# Mutating a minibinder against a bacterial morphogenetic protein

The target is a bacterial morphogenetic protein, or possibly one domain of it.

Target sequence: MKERQLPFQPAMVRAVLRDIDPKNQTRRICKLEVRAGMSEPEWASLLRCCPYGQPGDRLWVREAWRTVAEADALPPRDLTPAHRIWYEADGLDQPGFGRYRPGMFMPRWASRILLEVTDVRVERLQDISEADAVAEGVEPVATHNRPGAIATHCGAYELLWEQINGPGSWDANPWVWVVSFKRLA

Starting binder sequence: NDEDEKTLEKLMKKAYEAVEQAEYASELRKSFAKLIRLVYKYMSPENQDKALKELEIIFVNAEGSFPEDEDDDDDDDDYDFDDDDDDDLN

Backbone model:
Amino acid sequence: MKERQLPFQPAMVRAVLRDIDPKNQTRRICKLEVRAGMSEPEWASLLRCCPYGQPGDRLWVREAWRTVAEADALPPRDLTPAHRIWYEADGLDQPGFGRYRPGMFMPRWASRILLEVTDVRVERLQDISEADAVAEGVEPVATHNRPGAIATHCGAYELLWEQINGPGSWDANPWVWVVSFKRLA
Amino acid sequence: NDEDEKTLEKLMKKAYEAVEQAEYASELRKSFAKLIRLVYKYMSPENQDKALKELEIIFVNAEGSFPEDEDDDDDDDDYDFDDDDDDDLN
């Protein structure tokens, strides 16, 4: 069993931490070659290359954070668990907050979310189901801006994907790693 | 201010170049660590948060697309800000 890091934006952290319909799935572009008609050994070889690991492995979440302003000059290695930590996902803004610290520099001791990988797949992006979009943690939104449009989680996910990956990224319909997980802490 | 906008433009260009050049996630993390240090070095404090958030969006979206290299990225991924004083915008 290995622990790997998994970075999330604040909105996705909030989705993981909520009590109702918590996020338990994430999609990331797979740049490896995927071919129709791959054999079982070829699929197994591809899946072993997943950057997020295999079922049973753990992911510790890196997210944007802050500590006290007095510590703004200190690198993460000079901080200890005695330093108070705030997370951008929590939306707090109080006097004495230090500078924004990116999640990529978050030390393991500051991470509050531990996930266990339950499944890894490779799929076409647009094959996402409504149930999978719920698992991604988005809230439903109408995909068309006209009267009578039905709000769907897939519609919300398409908008989020384009917001993150840029115009045309949804229509490219890339292969994606689909990582399912459960929260341990 | 206009100097911070020019600095951010240079950093964003370097971020996209780093994504194009990397083969491993560890390389991307090292490249973005340098970019983050440049934000602190060259940008005014009031614009640092914005710049860091924009760089992190690119990083988070890209990192998962790269394999991990050897086991040197285990418990040693606690990167710090003072590893290299010679970082430069050029």

All structures and binding effects described here are computed predictions, not measurements.

## Lys53 to Leu and Glu56 to Val

This mutant is predicted to bind far worse than the parent sequence, which it does not replace. Both positions lie in the binder's third helix, where Lys53 rests on the target's Tyr100 and Glu56 hydrogen bonds to Tyr100 and the Gly103 backbone. Leucine and valine side chains cannot form hydrogen bonds, and the mutant has no reliable placement on the target. Either mutation could be responsible.

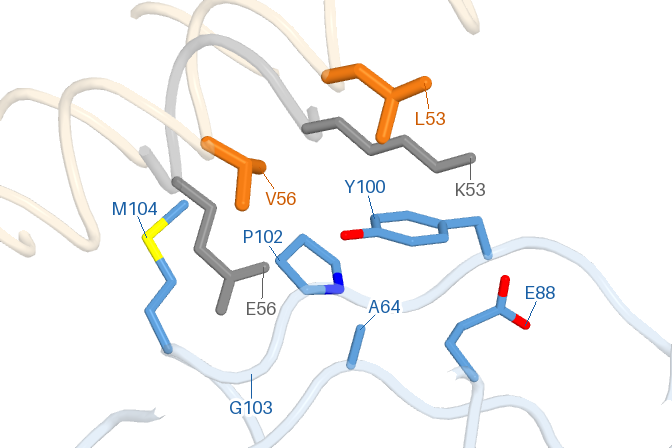
Lys53 to Leu and Glu56 to Val near the target's Glu88, Tyr100, Pro102 and Gly103, with old side chains gray, new ones orange and target residues blue. Only one of the repeated predictions is pictured each time, with dashes for its possible hydrogen bonds; a bond that most other predictions lack is treated as absent in the text.

## Asp71 to Tyr and Phe81 to Tyr

The pair scores about level with the parent sequence and is dropped. Both sit in the binder's acidic tail, where position 71 makes no lasting contact with either side chain. Tyr81 keeps the phenylalanine's contacts with the target's Arg99 and Phe105 and also reaches Pro75 and Pro76, to no evident benefit.

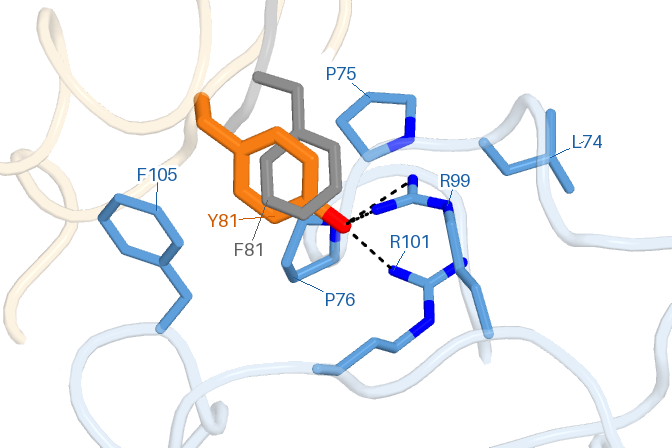
Phe81 to Tyr beside the target's Pro75, Pro76, Arg99 and Phe105.

## Asn61 to Leu and Asp80 to Asn

Predicted binding is essentially unchanged, so the parent sequence stays. In the third helix, Leu61 gives up a hydrogen bond to the target's Ile164 backbone and leans on Asn165. In the tail, neutral Asn80 loses the salt bridge to the target's Arg77, while the binder's Asp78 finds the target's Phe105. Neither lost bond appears essential.

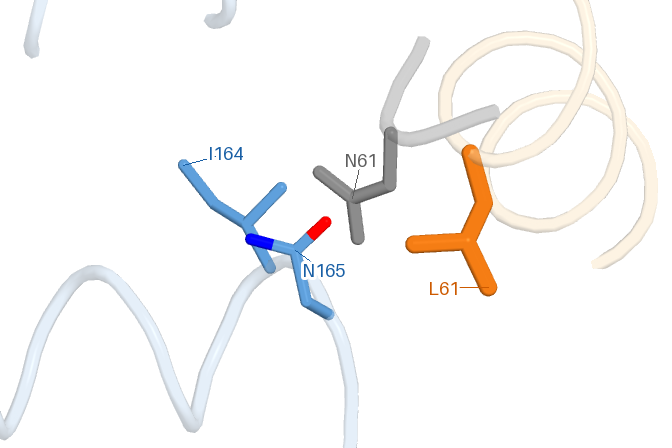
Asn61 to Leu next to the target's Ile164 and Asn165.

## Leu52 to Gln and Asp82 to Glu

These mutations score far below the parent sequence and are discarded. Leu52, in the third helix, lies against the rings of the target's Tyr100 and Pro102, whereas Asp82 in the tail has no stable partner. The mutant cannot be placed with confidence. A polar amide on a largely nonpolar patch is the likelier cause, though it is not tested alone.

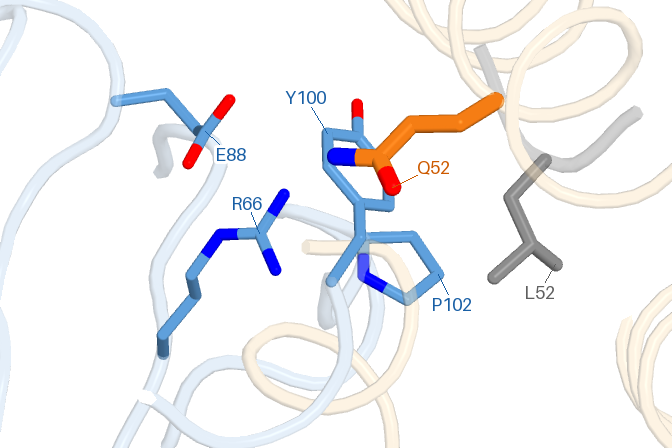
Leu52 to Gln, overlaid on the parent's pose, near the target's Tyr100 and Pro102.

## Ser65 to Ile and Asp77 to Glu

The mutant roughly ties with the parent sequence and is not kept. At the end of the third helix, Ile65 trades serine's hydrogen bond to the target's Ile29 backbone for packing against Ile29, and still touches Lys31. The tail's Asp77 only grazes the target's Met104, and Glu77 has no persistent contact. Elsewhere, the binder's Glu63 gains a salt bridge to Arg62 and its Leu52 slips off Pro102, so gains and losses may cancel.

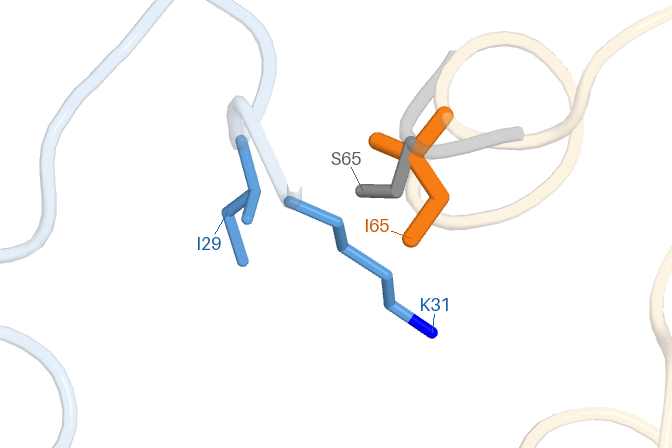
Ser65 to Ile beside the target's Ile29 and Lys31.

## Phe32 to Met and Asp76 to Ile

This mutant is predicted to bind far better, and it becomes the parent sequence. In the second helix, Phe32 touches only the target's Met104, but Met32 spreads across Pro102, Met104 and Phe105. A flexible, nonpolar chain may follow this surface better than a rigid ring.

Ile76 makes no consistent contact here, but it removes a charge from a very acidic tail and may share the credit. The binder's Lys53 and Glu63 also gain salt bridges to the target's Glu88 and Arg62, respectively, while its Leu52 loses Pro102 and its Asn61 loses the hydrogen bond to Ile164.

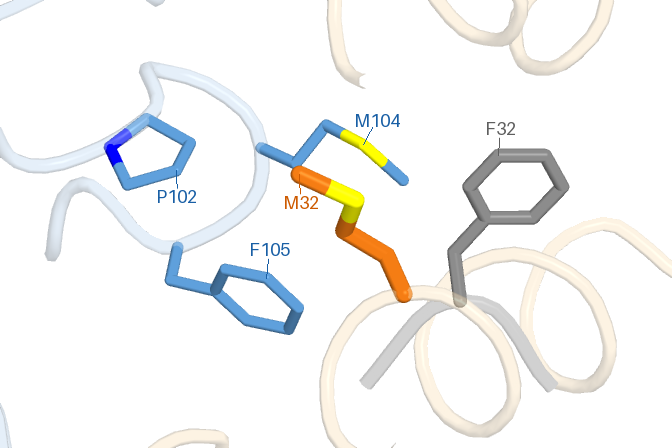
Phe32 to Met against the target's Pro102, Met104 and Phe105.

## Glu56 to Asp and Val60 to Phe

The new pair scores above the parent sequence, and both mutations are carried forward. The shorter Asp56 keeps the hydrogen bond to the target's Tyr100 and the contact with Pro102, but no longer reaches the backbone of Gly103 and Met104. One helical turn along, Val60 touches the target's Pro7 and Gln9, and Phe60 extends that to Phe8, Met12, Arg28 and Ile164. The ring plausibly fills space that valine leaves empty, although its effect cannot be separated from that of Asp56.

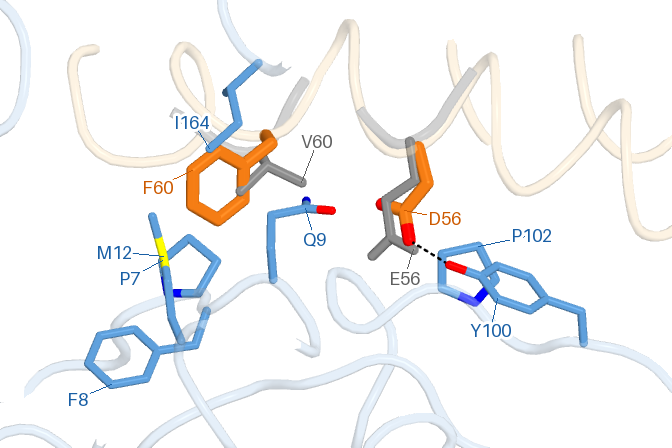
Glu56 to Asp and Val60 to Phe among the target's Pro7, Phe8, Gln9, Met12, Tyr100, Pro102 and Ile164.

## Arg29 to Met and Glu63 to Phe

Predicted binding is far worse, and neither mutation is kept. Arg29, in the second helix, now lies along the target's Met104 and Phe105. Glu63, in the third, touches Met104 and pairs with Arg62. The mutant removes both charges and yields no trustworthy complex, so this result alone cannot say which loss matters.

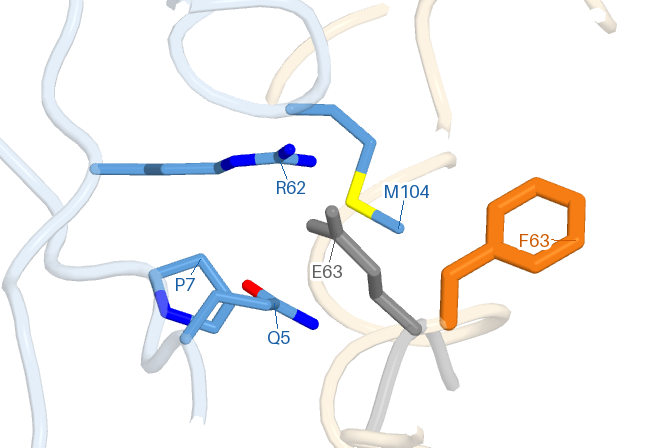
Glu63 to Phe near the target's Gln5, Pro7, Arg62 and Met104.

## Met32 to Tyr and Lys53 to Trp

With these two aromatics, the binder scores below the parent sequence and is set aside. Tyr32 reaches the same target residues as methionine, and Trp53 stays on Tyr100 but cannot form lysine's salt bridge with Glu88. The binder's Phe60 also loses the target's Arg28 and Ile164. The missing charge pair, or a shift caused by the bulkier rings, could explain the decline.

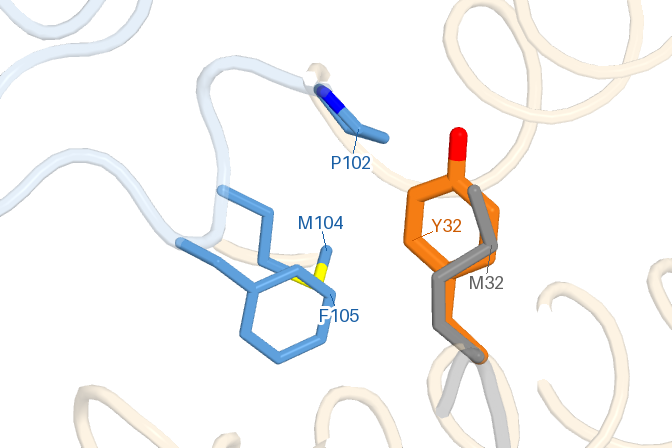
Met32 to Tyr against the target's Pro102, Met104 and Phe105.

## Asp56 to Trp and Glu63 to Leu

This mutant is predicted to bind about as well as the parent sequence, which is retained. Trp56 loses the hydrogen bond to the target's Tyr100 but covers Pro7, Pro102, Gly103 and Met104. Leu63 stays on Met104 without the salt bridge to Arg62. Broader packing seems to compensate, so neither position strictly needs an acid.

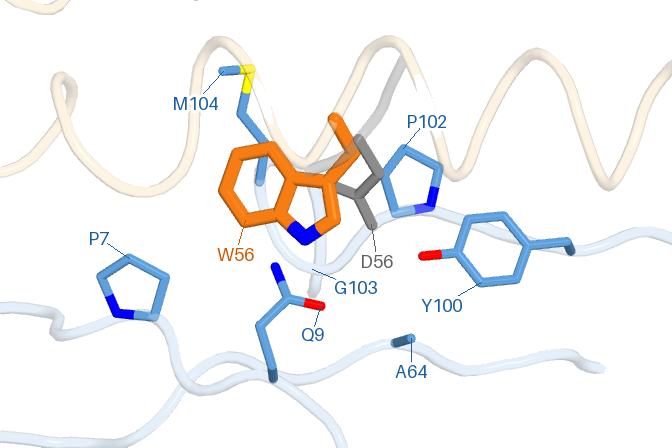
Asp56 to Trp among the target's Pro7, Tyr100, Pro102, Gly103 and Met104.

## Arg29 to Trp and Phe66 to Tyr

The result falls far below the parent sequence, and the mutations are dropped. Arg29 had its place on the target's Met104 and Phe105, and Phe66, just past the third helix, on Lys31. No dependable pose emerges for the mutant. Tyrosine adds only a hydroxyl, so suspicion falls on the second loss of Arg29.

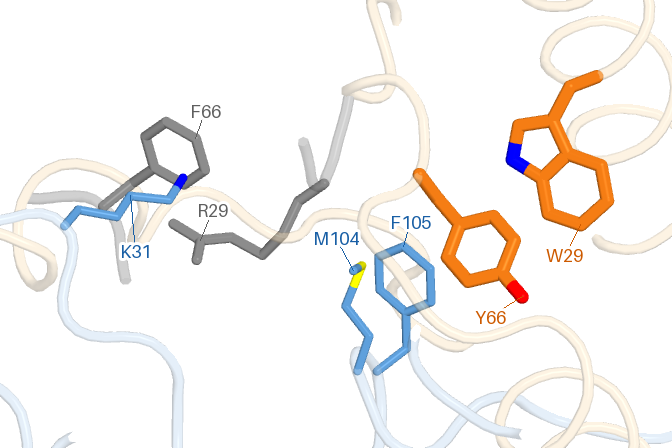
Arg29 to Trp and Phe66 to Tyr, overlaid on the parent's pose, near the target's Lys31, Met104 and Phe105.

## Gly64 to Arg and Phe81 to Glu

Predicted binding hardly moves, and the parent sequence stands. Gly64, in the third helix, just brushes the target's Pro51 and Tyr52. Arg64 hydrogen bonds to the Arg27 backbone and lies against Ile164 and Arg28, whose like charge may offset the gain. In the tail, Phe81 is only loosely engaged by now, and Glu81 holds no contact.

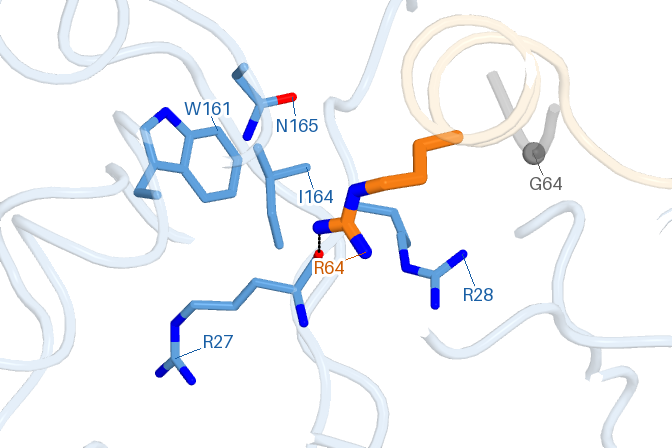
Gly64 to Arg, with the parent overlaid on the new pose, near the target's Arg27, Arg28 and Ile164.

## Met32 to Arg and Gly64 to Tyr

This combination is predicted to bind far worse and is discarded. Arg32 keeps the target's Met104 and Phe105 but loses Pro102, and it brings a charge to a nonpolar patch. Tyr64 settles against the target's Arg28 and Ile164. Meanwhile, the binder's Phe59 loses Met104, Phe60 loses Arg28, and Glu63 loses its salt bridge. Since position 64 has already tolerated a large side chain, Arg32 is the stronger suspect.

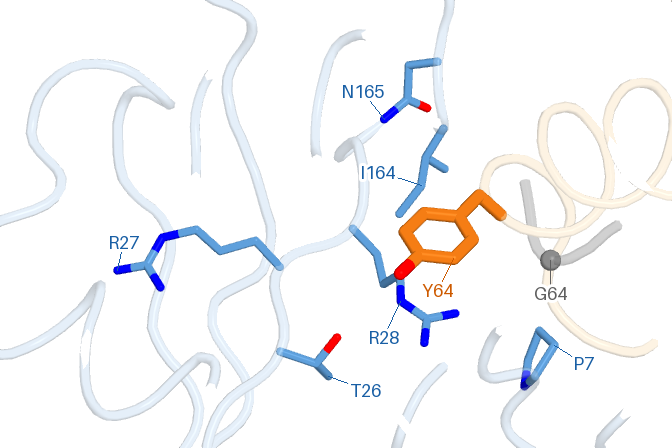
Gly64 to Tyr, with the parent overlaid on the new pose, near the target's Arg28 and Ile164.

## Asn61 to Gln and Glu63 to Phe

The mutant scores above the parent sequence and takes its place. Asn61 hydrogen bonds to the target's Asn165, whereas the longer Gln61 lies against both Asn165 and Ile29. Phe63 gives up the salt bridge to Arg62 but rests on Gln5, Pro7, Arg62 and Met104, a wider footprint than leucine's here. Nearby, the binder's Ser65 and Phe66 gain hydrogen bonds to Lys31 and Gln5, respectively, though its Asp49 loses Tyr100.

Added packing may explain the gain, with either mutation contributing. Phe63 is evidently acceptable, which points to Met29 as the trouble in their earlier pairing.

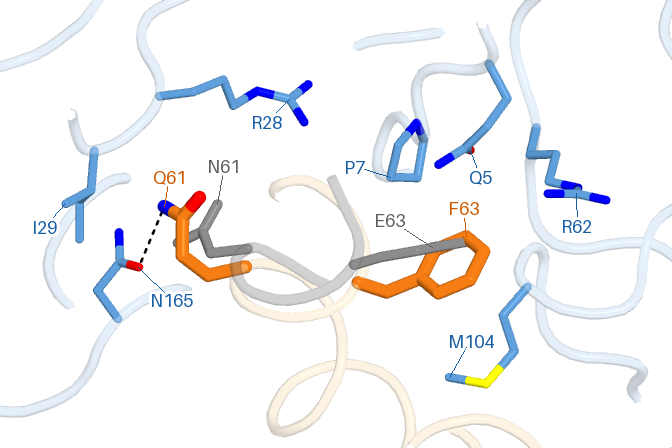
Asn61 to Gln and Glu63 to Phe among the target's Gln5, Pro7, Ile29, Arg62, Met104 and Asn165.

## Arg29 to Met and Asp69 to Glu

Predicted binding is far worse, so the parent sequence is kept. Despite sitting near the target's positive Arg62, Arg29 hydrogen bonds to the Met104 backbone and lies along Met104 and Phe105. The tail's Asp69 touches Gln5 and forms a salt bridge with Arg62. The mutant has no convincing pose. Glu69 keeps its charge, while every mutant lacking Arg29 fares badly, suggesting that arginine's mix of long chain and polar tip is hard to replace.

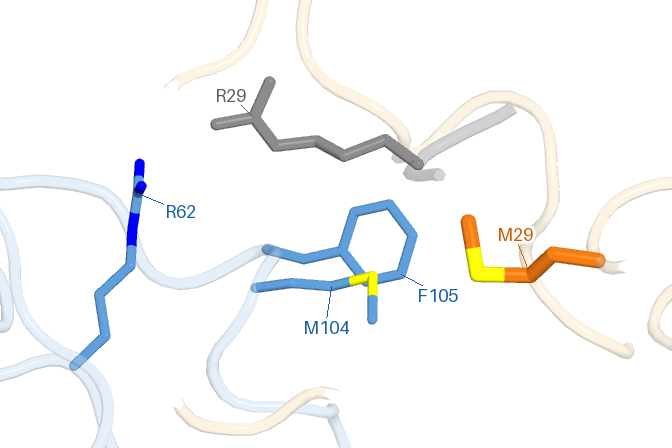
Arg29 to Met, overlaid on the parent's pose, near the target's Arg62, Met104 and Phe105.

## The final design

The best design carries Phe32 to Met, Glu56 to Asp, Val60 to Phe, Asn61 to Gln, Glu63 to Phe and Asp76 to Ile. It is predicted to bind far better than the starting binder, with a confidently modelled interface.

Final sequence: NDEDEKTLEKLMKKAYEAVEQAEYASELRKSMAKLIRLVYKYMSPENQDKALKELDIIFFQAFGSFPEDEDDDDDIDDYDFDDDDDDDLN

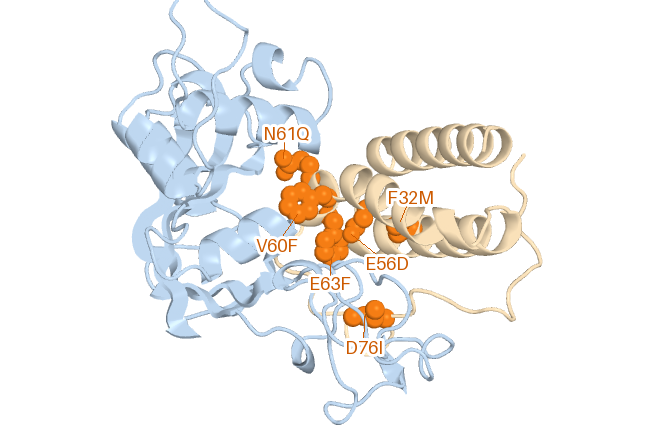
The whole final complex, with the target pale blue, the binder pale orange and the side chains that differ from the start as orange spheres.

## What this target wants

Because the mutations come in pairs, each preference is an inference. On the target's loop from Tyr100 to Phe105, the predictions favor a binder with arginine at 29, flexible and nonpolar methionine at 32, and leucine at 52, supported by Ile36 and Phe59. Lysine at 53 both covers Tyr100 and pairs with Glu88. Position 56 takes an acid that hydrogen bonds to Tyr100, or a tryptophan with broad packing.

Around the target's Pro7, the predictions favor phenylalanines at binder positions 60 and 63, with Gln61 reaching Ile29 and Asn165. In the final model, the tail's Ile76 meets the target's Pro76 and Phe105, while the binder's Glu68, Asp69, Asp77 and Asp78 pair with positive target residues. Binder positions 65, 71, 80 and 81 appear tolerant.

The predictions argue against replacing Arg29, putting a charge or an aromatic ring at 32, making 52 polar, or swapping both 53 and 56 for aliphatic side chains.